Engineer: The target is cell division protein SepF from an unclassified Candidatus Bathyarchaeota.

Target sequence: MSSLGKVIEKIINRIKKTEGSDVTEAPPASITFPPNVYLKALSLRNLEDVDMIKREVKSGSILILKVTPLAKKSVEDVKRAVGELCEFIQQIGGDIARLGEERVVITPPSVRIWRGKPVVPKEEMPTAV

Starting minibinder: NNYEFFLEVIADIFEAIAEENGGGDEIPIRDFLKLARKFIKEILKYLDKIDSDDDRFKRIIKSLKKILKEILKFIEKNLKRMDNQ

Co-folded model of the target and the binder:
């Protein structure tokens, strides 16, 4: 299975979904990463994973969290898990934002996801929207 | 939101890289950016070889190239800043 082919297919599908938009504009040039931060991929499979995810955020990593494994099992559980994460992240001063329909990005206090207005998943992770 | 779309593409690339390394691993952002740069350059070379008569496919490829080039500029800017420290 080719990783190259999978990435190309995913990006093409995203382009098809955003047809007609100027989605190809780069983010503002002022966005930079701290030099010693880690990026980690995690999956939310069960409600029990929330405690581990909280620990990973406290360790200072930026998390790319795939929520689809739990969402396929129970939309209600995803809502609960994301709600708990939002409360925790707000308490520690980090940042959390929905990244499409499949992912949530979570950052430690020293990192912001974007410049300007918040894009924080306040609502449940339902199919509304 | 243009920024969200850009981040989704970066996340797709990260997922592919993480799968090659056994999944779920931590990686320093500098190392990830170096791998992503290489990966994107390979994709762009591959896309340059595509020849199609389908106008919709051509537009999709053109958009993909534009997105990848902007991501590459972003990556190179960050790597340069990290190297200058």
């Amino acid at each position: 299975m080719s990783s190259l082919g999978k990435v190309i297919e995913k990006i093409i599908n995203r382009i098809k979904k955003t047809e007609g938009s100027d989605v190809t504009e780069a983010p503002p040039a002022s966005i930079t990463f701290p030099p010693n931060v880690y990026l980690k991929a995690l999956s939310l499979r069960n409600l029990e994973d929330v405690d581990m995810i909280k620990r990973e955020v406290k360790s200072g990593s930026i998390l790319i969290l795939k929520v689809t494994p739990l969402a396929k099992k129970s939309v209600e559980d995803v809502k609960r898990a994301v709600g708990e994460l939002c409360e925790f992240i707000q308490q520690i001063g980090g940042d959390i934002a929905r990244l499409g329909e499949e992912r949530v990005v979570i950052t430690p206090p020293s990192v912001r996801i974007w410049r300007g207005k918040p894009v924080v998943p306040k609502e449940e992770m339902p199919t509304a929207v | 939101n243009n920024y969200e779309f850009f981040l989704e593409v970066i996340a797709d690339i990260f997922e592919a890289i993480a799968e090659e390394n056994g999944g779920g691993d931590e990686i320093p952002i500098r190392d990830f950016l170096k791998l992503a740069r290489k990966f994107i350059k390979e994709i762009l070379k591959y896309l340059d070889k595509i020849d199609s008569d389908d106008d919709r496919f051509k537009r999709i490829i053109k958009s993909l190239k534009k997105i990848l080039k902007e991501i590459l500029k972003f990556i190179e800017k960050n790597l340069k800043r990290m190297d200058n420290q």

Analyst: All structures and binding effects here are predictions from modelled interfaces, not measurements.

Engineer: How do the binder substitutions Val9Leu, Ile27His and Phe74Met together compare with the starting design?

Analyst: They match its predicted affinity closely, so the start remains the current lead. Leu9 still touches target Ile11, and His27 keeps the backbone hydrogen bond to target Leu39. Met74 holds target Ile31 but trades Pro27 and Phe33 for Ser30.

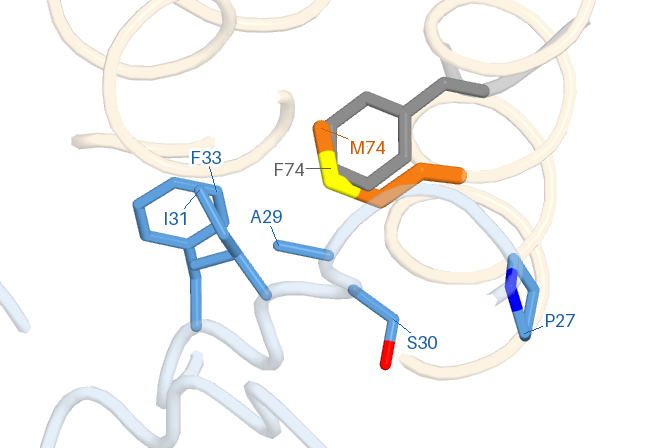
Phe74Met near target Pro27, Ser30, Ile31 and Phe33, with the old side chain gray, the new one orange and target residues blue. These views use one predicted model apiece and draw its polar contacts as dashes; some don't hold up in repeat predictions, and the text doesn't count them.

Engineer: Does Phe32Trp improve binding?

Analyst: No, predicted binding declines. Phe32, in the binder's second helix, rests against target Leu39. The larger ring may fit poorly, though its placement is uncertain.

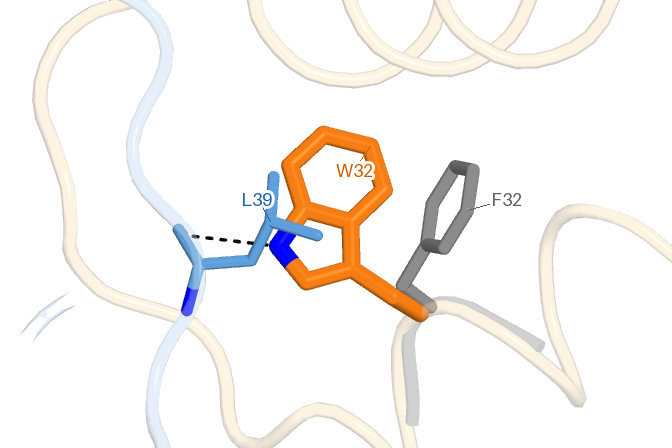
Phe32Trp beside target Leu39.

Engineer: Tighter or looser after Glu26Trp?

Analyst: Looser, by prediction. Glu26, in a binder loop, lies against target Tyr38 and Lys40. Tryptophan has no reliable pose, but a bulky ring may suit this spot less than a flexible polar chain.

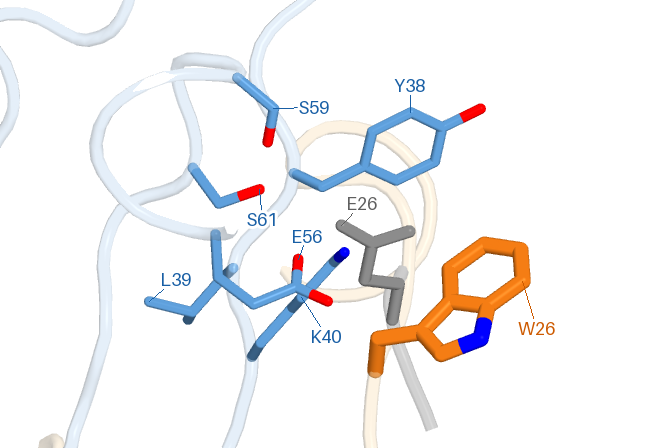
Glu26Trp near target Tyr38, Leu39 and Lys40.

Engineer: Would Lys66Met disrupt binding?

Analyst: No, modelled binding looks undisturbed, and the lead stands. Lys66, in the binder's third helix, hydrogen bonds to target Thr24. Methionine's position is unclear, but its side chain cannot replace that bond, which therefore seems dispensable.

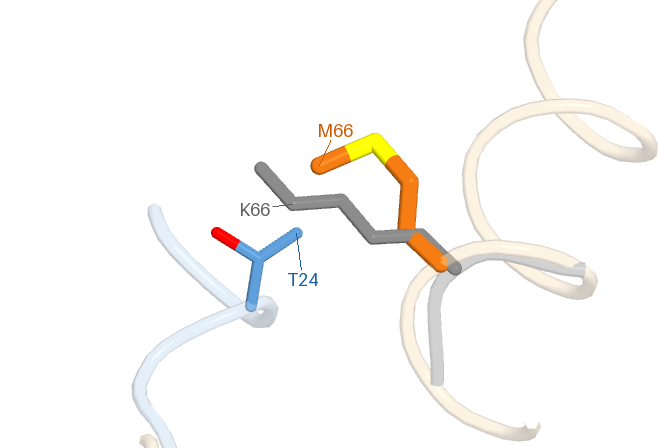
Lys66Met beside target Thr24.

Engineer: Give me a call on Phe14Trp, Leu68Ile and Phe74Tyr together: keep, cut or indifferent?

Analyst: Cut; predicted binding worsens. Phe14, in the binder's first helix, sits against target Leu39, Lys40, Ala41 and Ile64. Leu68 grazes target Ile11, while Phe74 meets target Pro27, Ile31 and Phe33. Crowding at position 14 is plausible, but the new poses are uncertain and no single substitution can be blamed.

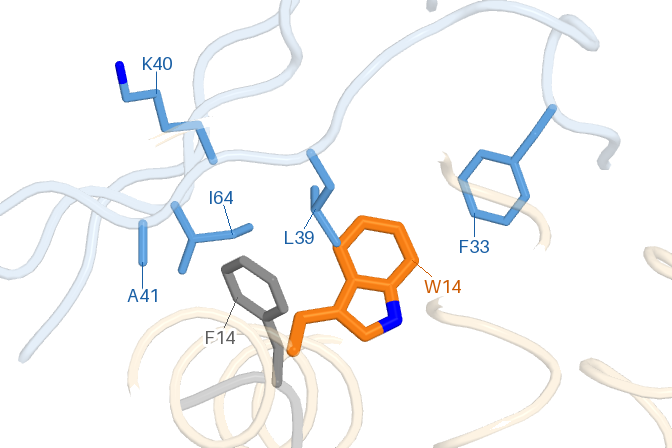
Phe14Trp, laid onto the earlier design's pose, near target Leu39, Lys40, Ala41 and Ile64.

Engineer: Is it true that Glu8Gln, Ala11Val and Phe14Tyr would leave binding unaffected?

Analyst: Yes, essentially unaffected in the prediction, so none is kept. Glu8 forms a salt bridge with target Arg14, and Ala11 touches target Arg103. The three replacements cannot be placed reliably, and their effects could offset one another.

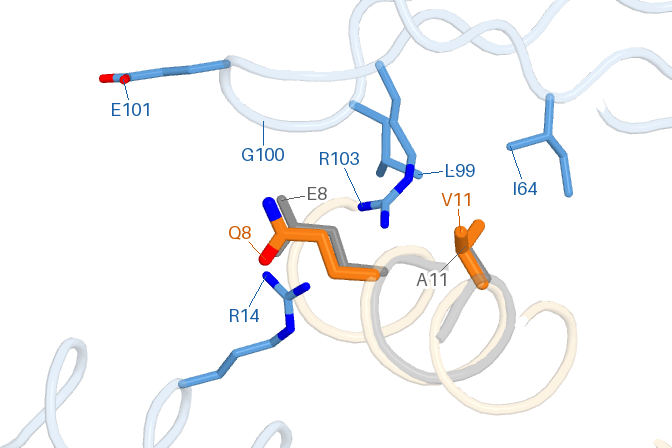
Glu8Gln and Ala11Val near target Arg14, Leu99, Gly100 and Arg103.

Engineer: How does Phe6Tyr compare with the current lead?

Analyst: Its predicted affinity is about level, so the lead is unchanged. Either ring, in the binder's first helix, leans on target Pro27, and the hydroxyl finds no evident partner.

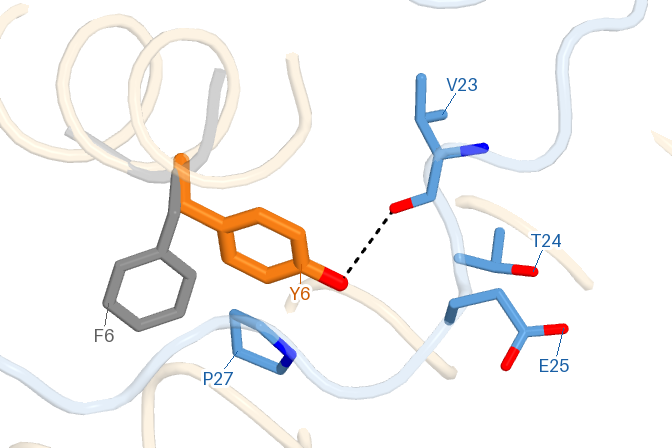
Phe6Tyr near target Thr24 and Pro27.

Engineer: Does Lys77Glu improve binding?

Analyst: No, computed binding is on a par, and it is not adopted. Lys77, in the binder's third helix, touches Ala29 in a target loop. The glutamate's pose is unresolved, but charge seems to matter little here.

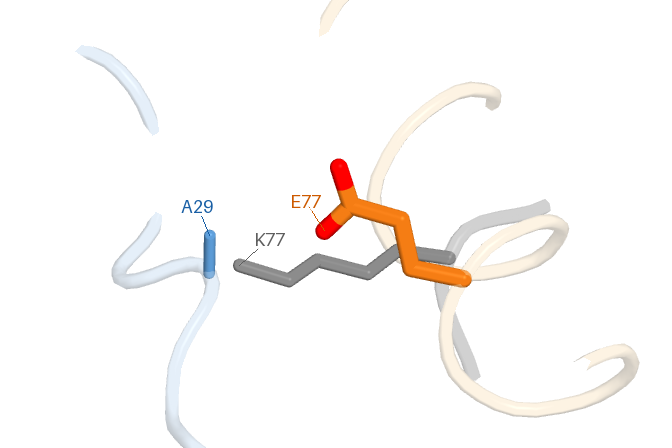
Lys77Glu beside target Ala29.

Engineer: Tighter or looser after Ala16Glu?

Analyst: Tighter, as modelled, making this the current lead. Ala16, in the binder's first helix, hardly reaches target Ser3 and Val7. Glutamate lies against both, plus Lys6, and hydrogen bonds to Ser3. Its reach and its charge near that lysine probably help, although binder Asn2 and Glu8 lose hydrogen bonds to the target's backbone.

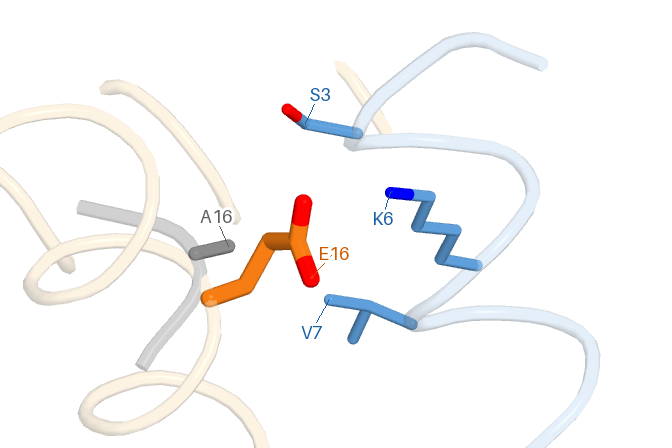
Ala16Glu near target Ser3, Lys6 and Val7.

Engineer: Would Arg56Tyr disrupt binding?

Analyst: No, it enhances predicted binding and joins the lead. Arg56, in the binder's third helix, has a salt bridge with target Glu19, whereas tyrosine only brushes target Lys16. Elsewhere, binder Met82 gains target Pro35 and binder Ile67 loses target Ile15. These contacts do not explain the gain.

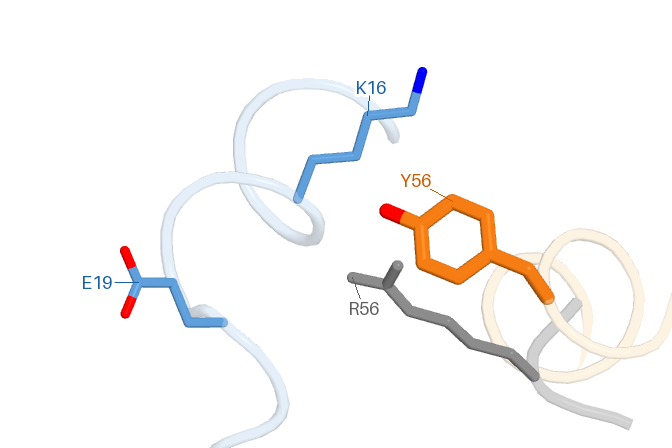
Arg56Tyr near target Lys16 and Glu19.

Engineer: Your call on Phe32Trp in this lead: keep, cut or indifferent?

Analyst: Cut; computed binding worsens again. Tryptophan keeps the contact with target Leu39 and adds a hydrogen bond to its backbone, but binder Phe14 loses target Lys40 and Ala41. The bigger ring may be displacing a useful neighbour.

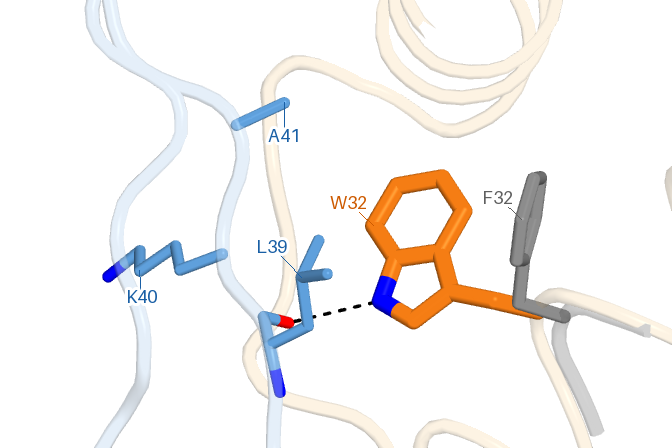
Phe32Trp near target Leu39, Lys40 and Ala41.

Engineer: Would Phe6Tyr, Asp25Asn and Glu26Arg together leave binding unaffected?

Analyst: No, predicted binding rises sharply, and all three enter the lead. Tyr6 keeps target Pro27, loses Ala26 and hydrogen bonds to the backbone of Thr24. Asn25, like the aspartate, skims target Leu39 and Lys40, and Arg26 retains target Tyr38 and Lys40. Binder Tyr3 and Leu7 gain target Ile31, and binder Ile10 gains target Phe33.

Closer hydrophobic packing may contribute, as may removing two negative charges from the binder loop. Phe6Tyr alone was neutral in an earlier design, and the credit cannot be assigned.

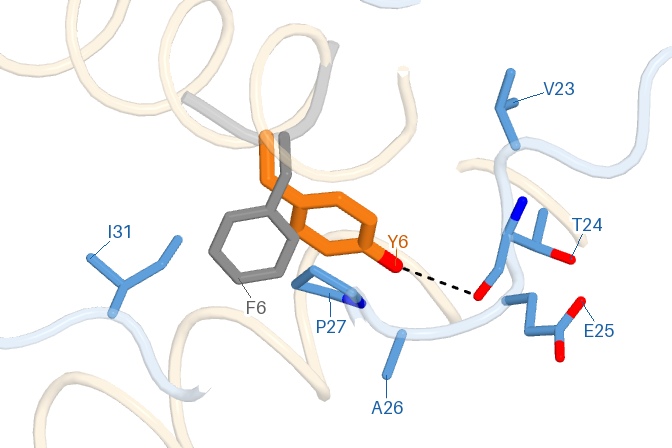
Phe6Tyr near target Thr24, Ala26, Pro27 and Ile31.

Engineer: How does Ile27Met compare with the current lead?

Analyst: It falls far short in predicted affinity. The loop's backbone bond to target Leu39 survives, but binder Leu7, Ile10 and Ile29 lose target Ile31, Phe33 and Pro34, respectively. Isoleucine may support the surrounding packing in this lead. Histidine was tolerated in the first round's combination, so the requirement may depend on context.

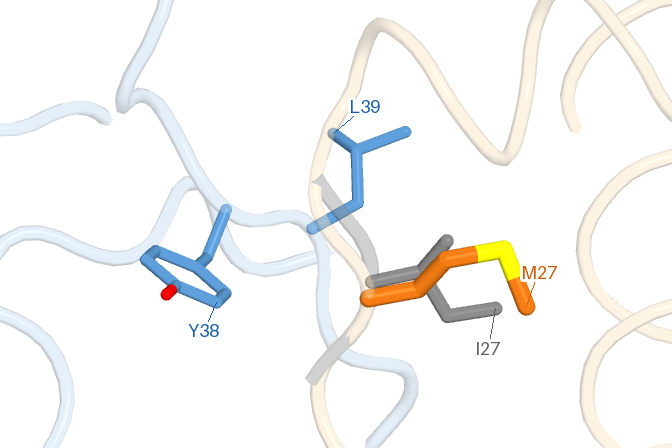
Ile27Met beside target Tyr38 and Leu39.

Engineer: Does Glu15Asp improve binding?

Analyst: No, modelled binding declines steeply. Glu15, in the binder's first helix, forms salt bridges with target Lys66 and Arg103. Aspartate keeps only Arg103, probably because it is too short to reach both. Binder Leu7 and Ile10 also lose target Ile31 and Phe33.

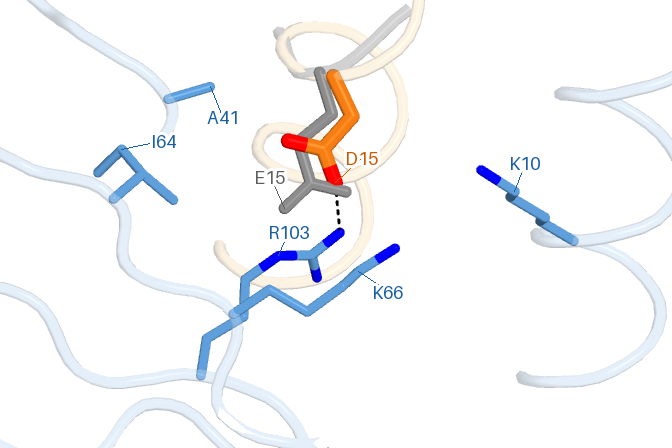
Glu15Asp near target Lys66 and Arg103.

Engineer: Tighter or looser after Phe14Glu?

Analyst: Much looser, by prediction. Phenylalanine covers the largely hydrophobic strand surface at target Leu39, Lys40, Ala41 and Ile64. Glutamate has no dependable pose, but replacing that ring with a charge probably sacrifices the packing.

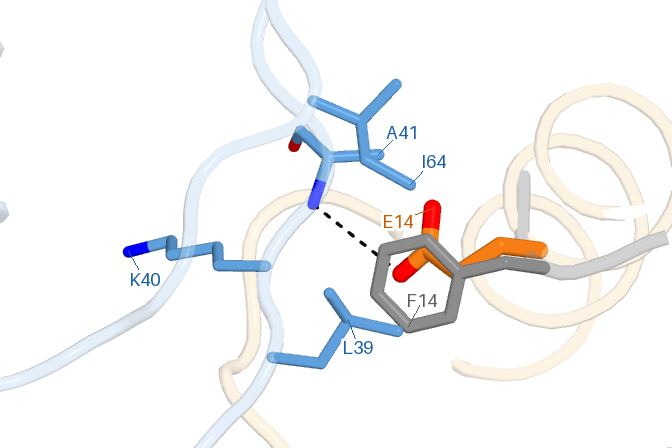
Phe14Glu near target Leu39, Lys40, Ala41 and Ile64.

Engineer: Would Glu8Gln alone disrupt binding?

Analyst: No, it strengthens predicted binding and is carried forward. Gln8, in the binder's first helix, stays against target Arg14 and Leu99. The salt bridge to Arg14 becomes a hydrogen bond, and the binder backbone here bonds to target Arg103. A neutral amide may sit more comfortably beside leucine while still satisfying the arginine.

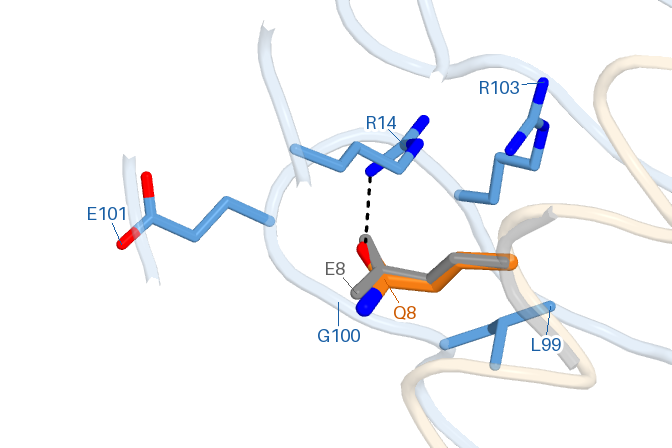
Glu8Gln near target Arg14, Leu99 and Arg103.

Engineer: Keep, cut or indifferent on Asn1Ser, Phe14Tyr and Glu42Arg together?

Analyst: Cut; predicted binding is much worse. Ser1 loses asparagine's faint touch on target Lys117. Tyr14 keeps phenylalanine's contacts and adds hydrogen bonds to the backbone of target Leu39 and Ala41. Arg42 settles against target Leu4, which glutamate only grazed. Binder Tyr3 and Tyr6 lose target Pro28, but the contacts give no clear reason for so large a drop. Tyr14 also appeared in a neutral combination, so it cannot be singled out.

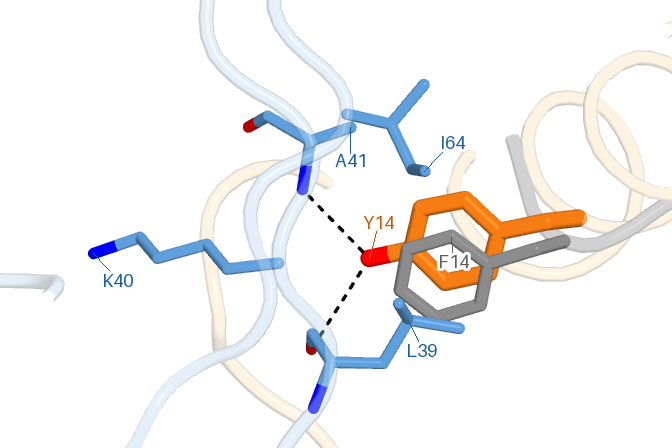
Phe14Tyr near target Leu39, Lys40, Ala41 and Ile64.

Engineer: Which design comes out best overall?

Analyst: The one carrying Phe6Tyr, Glu8Gln, Ala16Glu, Asp25Asn, Glu26Arg and Arg56Tyr. It is predicted to bind far better than the start, with a confidently modelled interface.

Final sequence: NNYEFYLQVIADIFEEIAEENGGGNRIPIRDFLKLARKFIKEILKYLDKIDSDDDYFKRIIKSLKKILKEILKFIEKNLKRMDNQ

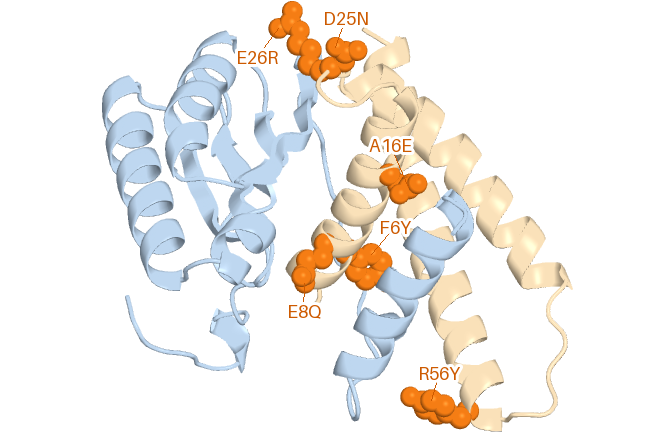
The whole final complex, with the target pale blue, the binder pale orange and side chains that differ from the start as orange spheres.

Engineer: What does this target want from a binder?

Analyst: The predictions favor phenylalanine at binder positions 14 and 32, against the target strand around Leu39, and isoleucine at 27, whose backbone pairs with that strand. In the best model, binder Tyr3, Leu7, Ile10 and Phe74 cover the target loop around Ile31, while binder Phe39, Ile43, Leu64 and Ile67 line the target's N-terminal helix.

Among the binder's polar positions, they favor a long acidic side chain at 15 for target Lys66 and Arg103, glutamate at 16 for target Ser3, and a neutral amide at 8 for target Arg14. Tyr56 helps for unclear reasons, and Tyr6, Asn25 and Arg26 are supported only as a set.

They disfavor tryptophan at binder position 26 or 32, methionine at 27, a shorter acid at 15 and a negative charge at 14. An added hydrogen bond does not guarantee better predicted binding, especially when nearby packing is lost.